How can a small helical protein grip a surface that mixes negative charge with exposed greasy side chains? The target, a cation transporter from Mitsuokella multacida (possibly just one domain), presents aspartates and glutamates beside a phenylalanine and a methionine, and covering its polar groups means replacing the water around them. Structures and outcomes here are computed, so every verdict is a prediction rather than a measurement.

Target: MRALFASGKVPELPAAAGAREEVLPSGAEVETIPVPEPHAERKPAPAAETLPQRSYRIEVDCANCANLMEQAANKVDGVKHAAINFMMQEMKVEFERDADQQSVMERVREACKKIEDDCEIYI

Starting binder, 64 residues: MDEKEAEKRIKESIPVLKRQLGPDASDAEVLDYYLKFLKRLKKRKKGRIKLLIKIIKKILKKLK

Modelled complex:
């Protein structure tokens, strides 16, 4: 009862006891809800896995529309990352592992046409 | 697409294009760049491009 001693920081005390989790001491919460400190490194880079990527020619005449299309493409399942270069009229797509690229790109194109029906992506 | 929608799309594209040209580009510089880009753009349906060009020219004339 004391506190951490007592600290309030603690509400968490080991409440869960068991855990042993304090395993990683750095807690705190908000900022430190410990998880492995290195937050997950992130690297998407899982690059480590050499994910496949391809570039596609596109047609779009509105730079804001291209930006919205890029955002929509990034939400499609199977797309790890998509970027549109408006000046080059090109979309580069990095696929999730084992994705069916043709099917993913057909869904990307459909999503982009909901943003701008006059656009085109050449799959 | 009518002229008001074209104008909206052009104005919304200005900040996007400024990221490509540099944040210091003026609106007139951005629109001149966009106009030159649209004149060279190969796209199958060109009716919207012609309207966009028309409206960009109107906006540029007001900025001069």
């Amino acid at each position: 009862m004391r506190a951490l001693f007592a600290s309030g920081k603690v509400p968490e005390l080991p409440a869960a006891a068991g855990a042993r989790e304090e395993v990683l001491p750095s807690g705190a919460e908000v900022e430190t809800i410990p998880v492995p400190e290195p937050h997950a490194e992130r690297k998407p880079a899982p690059a480590a896995e050499t994910l496949p990527q391809r570039s596609y020619r596109i047609e779009v005449d509105c730079a804001n529309c291209a930006n919205l299309m890029e955002q929509a493409a990034n939400k499609v399942d199977g797309v790890k990352h998509a970027a549109i270069n408006f000046m080059m009229q090109e979309m580069k797509v990095e696929f999730e592992r084992d994705a069916d690229q043709q099917s993913v790109m057909e869904r990307v194109r459909e999503a982009c046409k909901k943003i701008e029906d006059d656009c085109e992506i050449y799959i | 697409m009518d002229e008001k929608e074209a104008e909206k799309r052009i104005k919304e594209s200005i900040p996007v294009l400024k990221r490509q040209l540099g944040p210091d580009a003026s609106d007139a510089e951005v629109l001149d760049y966009y106009l030159k880009f649209l004149k060279r753009l190969k796209k199958r349906k060109k009716g919207r491009i012609k309207l966009l060009i028309k409206i960009i020219k109107k906006i540029l004339k007001k900025l001069k």

The binder's first helix lies against target A63 and N64, and its second against F86, M87 and Q89. The following loop and third helix face target E59, D61, E116 and D118. All mutations are in the binder, and each mutant is made from, and compared with, the best design so far.

What happens with F37I, K43Y, I49R and L52R?

Result: Predicted affinity falls sharply, and the binder cannot be placed reliably. F37 rested against target F86, M87 and Q89, while K43 formed salt bridges with D61 and D118. Tyrosine cannot supply that charge, and the new arginines in the third helix apparently do not compensate.

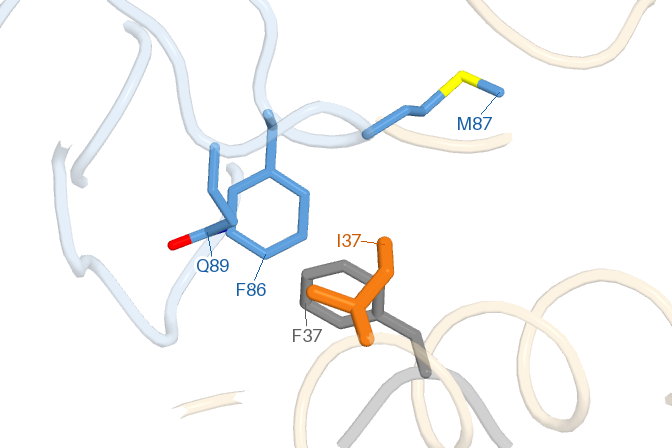
F37I near target F86, M87 and Q89, with the old side chain gray, the new one orange and target residues blue. Here and below, any dashes link polar atoms that lie close in one sampled model; the text goes by what most predictions agree on, which may be fewer bonds.

How does a mutant with R9F, Y34Q, L41F and K42P fare?

Result: It is a much poorer predicted binder, with no dependable placement. Phenylalanine cannot reproduce R9's salt bridge to target E116, and glutamine may not reach the D61 backbone as Y34 did. Either could contribute.

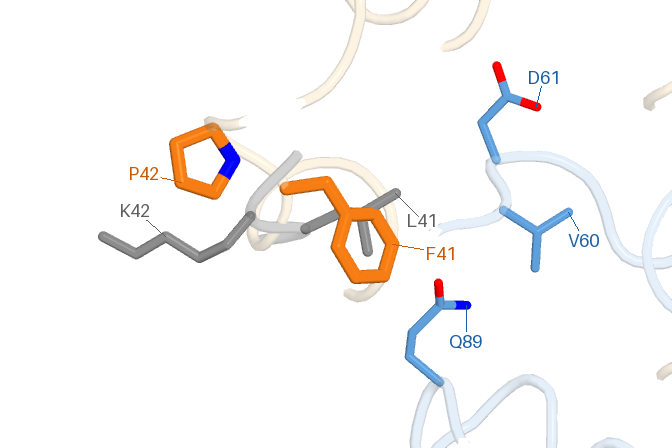
L41F and K42P with target V60, D61 and Q89.

What do Q20E, Y33A, K43G and L52F do?

Result: Predicted affinity decreases. E20 gains hydrogen bonds to the backbone of target F86 and M87, but A33 only grazes M87 and G43 gives up the lysine's salt bridges. F52 still touches D61. The lost side chains may outweigh the new bonds.

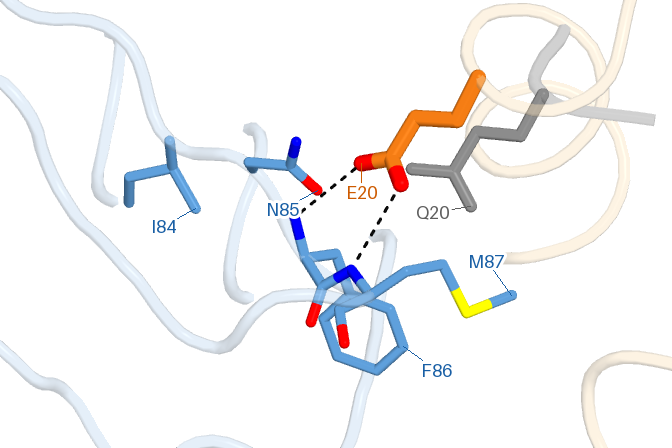
Q20E beside target I84, N85, F86 and M87.

What follows from E12D, A25L, F37P and L41M?

Result: Predicted affinity increases. M41, in the loop, keeps leucine's contacts with target D61 and Q89 and extends to E59 and V60. P37 still meets F86, M87 and Q89, while binder L21 and K36 now reach M87. D12 loses a hydrogen bond to N64, K43 lets go of E59 and D61, and L25 makes no lasting contact. A compact proline and flexible methionine may allow a closer fit, though neither is tested alone. All four mutations carry forward.

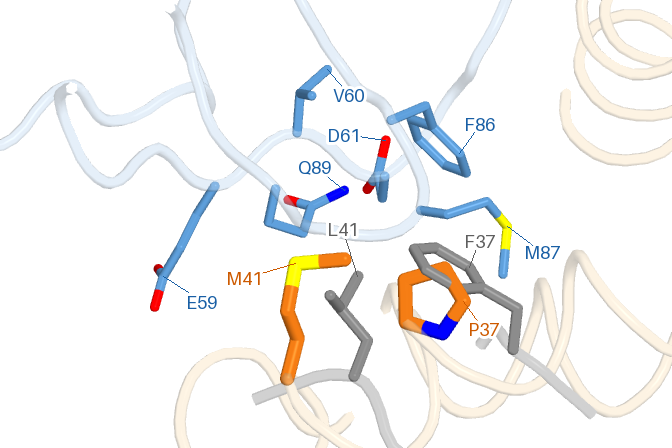
L41M and F37P with target E59, V60, D61, F86, M87 and Q89.

Where do S13I, Y34W, P37W and M41T lead?

Result: Predicted binding is greatly reduced, and the complex is uncertain. Isoleucine lacks the hydroxyl with which S13 bonded to the backbone of target A63 and N64. Tryptophans might also crowd the second helix against F86.

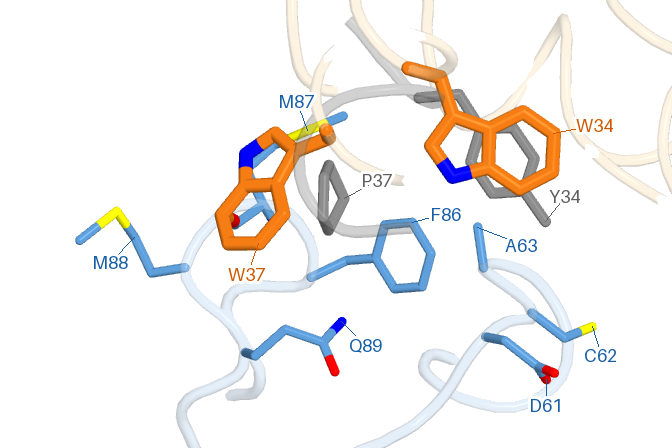
P37W and Y34W near target D61, A63, F86, M87 and Q89.

What about V16H, Y33G and L38Y?

Result: Predicted affinity falls steeply, leaving no trustworthy arrangement. V16 sat against target A63, N64 and N67, and L38 against D61, where rings may fit badly. Glycine removes Y33's cover for M87 and could loosen the second helix.

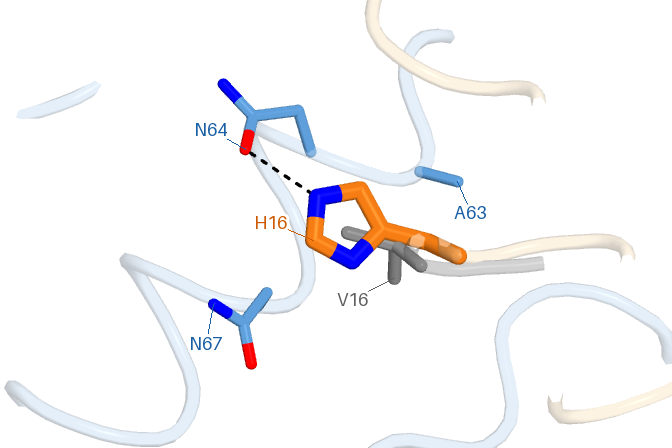
V16H beside target A63, N64 and N67.

How do Y33W, Y34Q, K45E and I49M affect the design?

Result: This is a far poorer predicted binder. W33 keeps contact with target M87 and M49 meets D61, but Q34 loses the hydrogen bond to D61's backbone. E45 abandons the salt bridge to D118, and its negative charge probably suits this acidic region poorly.

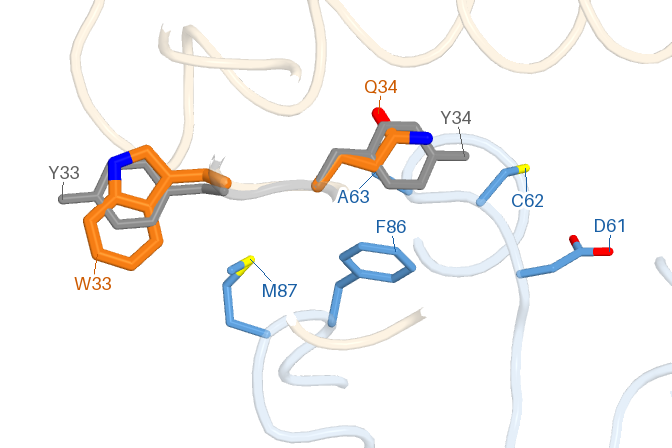
Y34Q and Y33W with target D61, A63, F86 and M87.

What comes of K36E, R44K, R48S and I49R?

Result: Predicted binding is reduced. In the third helix, R48 paired with target D61, E116 and D118, whereas serine only hydrogen-bonds to D61. K44 loses the salt bridge to E59, and R49 finds no stable partner. Placement of positive charge seems to matter as well as its presence.

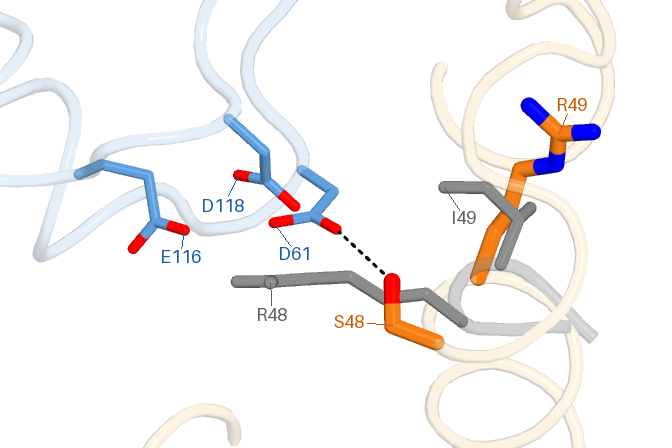
R48S and I49R near target D61, E116 and D118.

What is the effect of D12N, L17Q, Q20R and L21Y?

Result: Predicted affinity decreases greatly. R20 gains a salt bridge to target E70 and Y21 bonds to F86's backbone. However, N12 leaves N64, and binder S13 and V16 lose contacts, suggesting that the first helix has shifted. Q17 also puts a polar group against nonpolar A63 and F86.

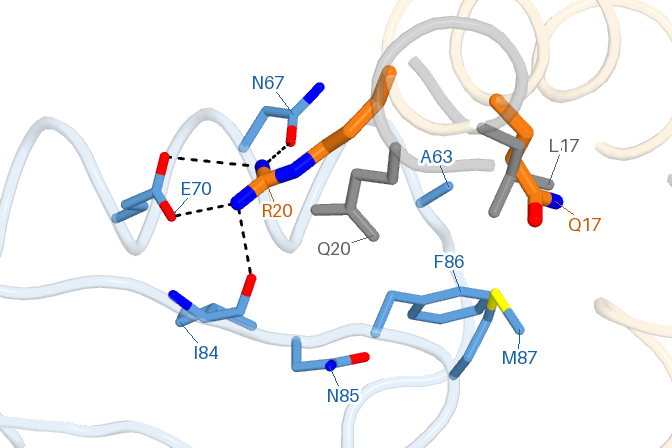
Q20R and L17Q with target A63, N67, E70, I84 and F86.

How does the design respond to R9D, L21F and R48A?

Result: Predicted affinity falls a long way. F21 still touches target M87, but D9 loses the salt bridge to E116 and A48 disengages altogether. Leaving the acidic cluster without these arginines is the likeliest explanation.

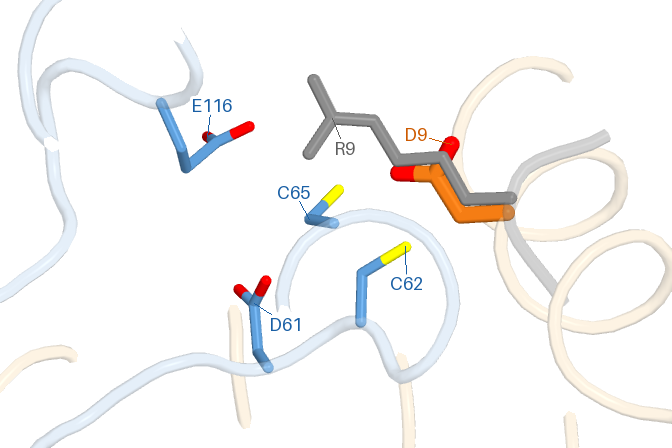
R9D near target D61, C62, C65 and E116.

What do D12N, K36R and K50R bring?

Result: Predicted binding is essentially unchanged. N12 stays against target N64, R36 stays against M87, and position 50 remains out of steady contact. These conservative swaps appear tolerated, but are not kept.

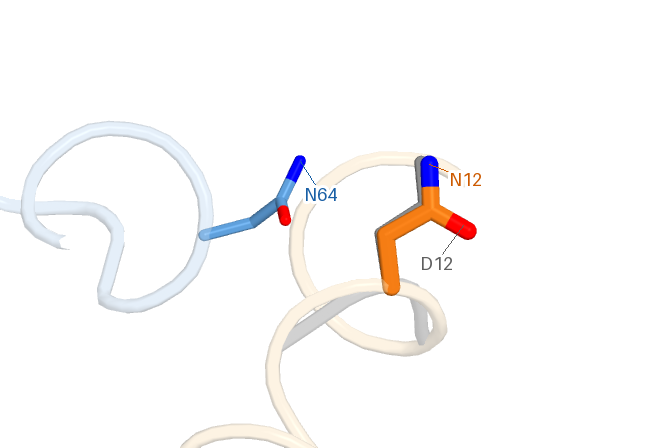
D12N beside target N64.

What happens with L21N, R40L, K45A and R48Q?

Result: The mutant is a much poorer predicted binder. N21 scarcely reaches target M87, and A45 and Q48 lose their predecessors' salt bridges. Binder K42 also ends up near target R57, where like charges may repel.

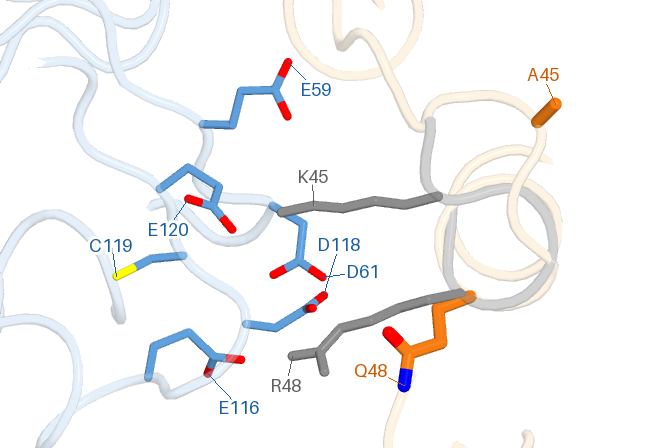
R48Q and K45A with target E59, D61, E116 and D118.

How do Q20S, L21K and Y34L fare?

Result: Predicted affinity decreases sharply, with no reliable binding position. Serine may be too short for Q20's bonds to the backbone of target I84 and F86. Lysine brings charge toward M87, and leucine lacks Y34's hydroxyl for bonding to D61.

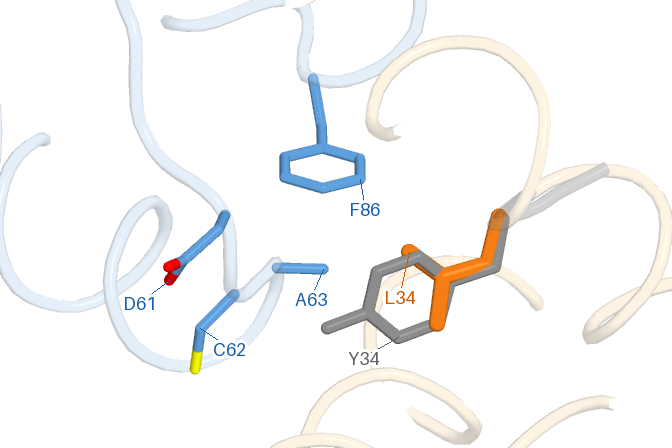
Y34L laid onto the earlier design's pose, near target D61, C62, A63 and F86.

What follows from R19K, Q20Y and R44G?

Result: Predicted binding is heavily reduced. K19 loses the hydrogen bond to target N67. Y20 takes it up but forfeits glutamine's backbone bonds, while G44 loses the salt bridge to E59. The trade seems to weaken both the first helix's hold and the loop's.

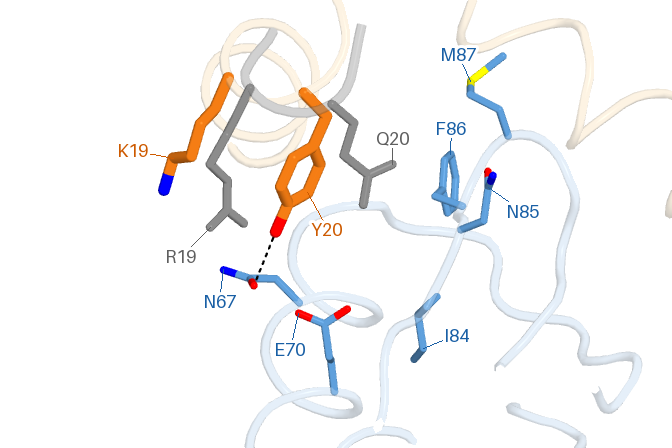
Q20Y and R19K with target N67, E70, I84 and F86.

What about S13L, R19H and P37W?

Result: Predicted affinity falls drastically, and the binder's position is unresolved. As in an earlier mutant, bulky residues replace S13 and P37 together, so crowding at target A63 cannot be separated from crowding at F86. Histidine may also fall short of N67.

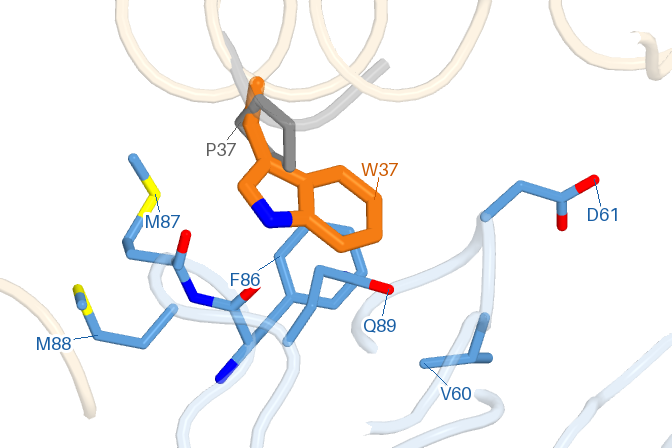
P37W laid onto the earlier design's pose, near target F86, M87 and Q89.

Where do R9H, V16T, L38H and M41I lead?

Result: They give a far poorer predicted binder that cannot be placed with certainty. Mostly neutral histidine is a weak substitute for R9 opposite target E116. T16 and H38 add polarity at packing positions, and branched isoleucine may lack methionine's reach along E59 to D61.

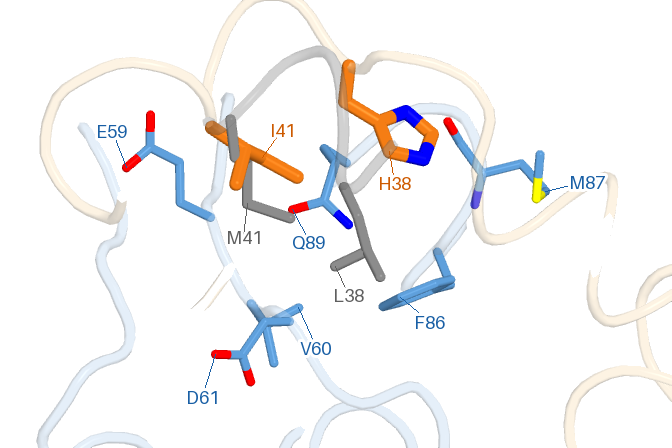
M41I and L38H laid onto the earlier design's pose, near target E59, V60, D61 and Q89.

What do Q20E, K42P and K45R do?

Result: Predicted affinity rises. E20 lies against target N85 and F86 and bonds to the backbone of F86 and M87, plausibly accepting hydrogen bonds from their amides. P42 meets E59, and R45 adds a salt bridge to E59 and a backbone bond to D118 while keeping the D118 salt bridge. Q20E and K42P each appeared in losing mutants, so accompanying mutations matter and none earns sole credit. All three carry forward.

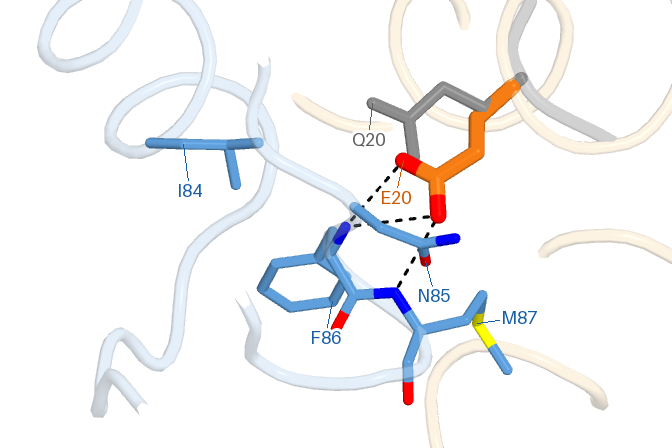
Q20E with target I84, N85, F86 and M87.

How does the design respond to E20R, Y34A, R45M and R48M?

Result: Predicted binding is severely reduced, with no credible placement. Arginine cannot accept hydrogen bonds as E20 can, alanine removes Y34's ring and hydroxyl, and methionines cannot form salt bridges with target D118 or its neighbors.

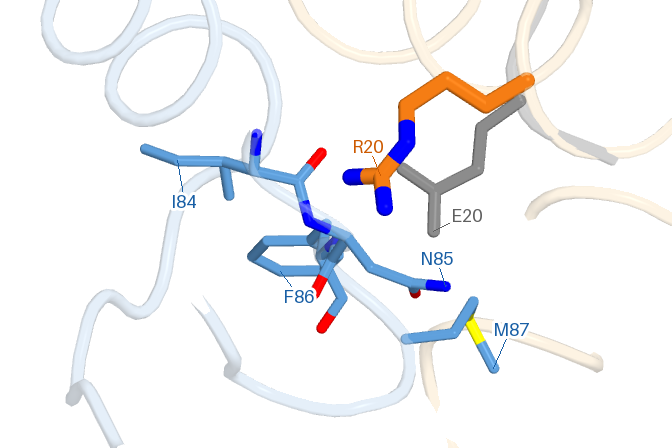
E20R laid onto the earlier design's pose, near target I84, N85, F86 and M87.

The best design overall carries E12D, Q20E, A25L, F37P, L41M, K42P and K45R. It is a far better predicted binder than the start, with a confidently modelled interface.

Final binder: MDEKEAEKRIKDSIPVLKRELGPDLSDAEVLDYYLKPLKRMPKRRKGRIKLLIKIIKKILKKLK

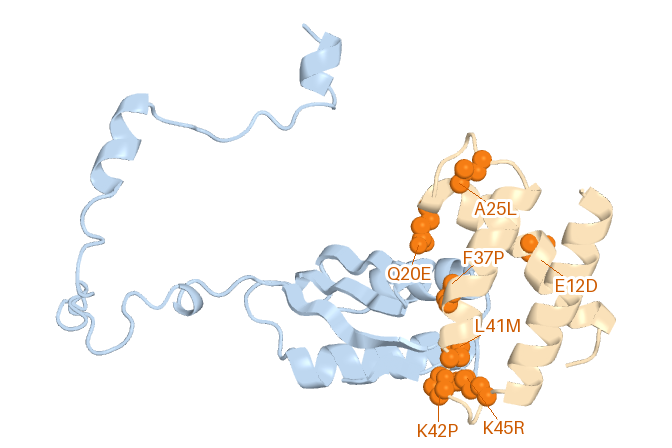
The whole final complex, with the target pale blue, the binder pale orange and side chains that differ from the start as orange spheres.

What does this target want? Because mutations came in groups, individual preferences remain inferences. The predictions favor arginines at binder positions 9, 44, 45 and 48, facing target E59, D61, E116 and D118. Around target F86 and M87, they favor nonpolar surfaces from L17, L21, Y33 and compact P37, with M41 and P42 following the adjacent stretch from E59 to D61. They also favor side chains that bond to exposed target backbone: small S13 at A63 and N64, E20 at F86 and M87, and Y34 at D61. Binder positions 12, 36 and 50 appear to accept conservative changes. The predictions argue against removing or reversing the positive charges facing the acids, replacing Y34, or putting bulky side chains at 13 and 16 or tryptophan at 37.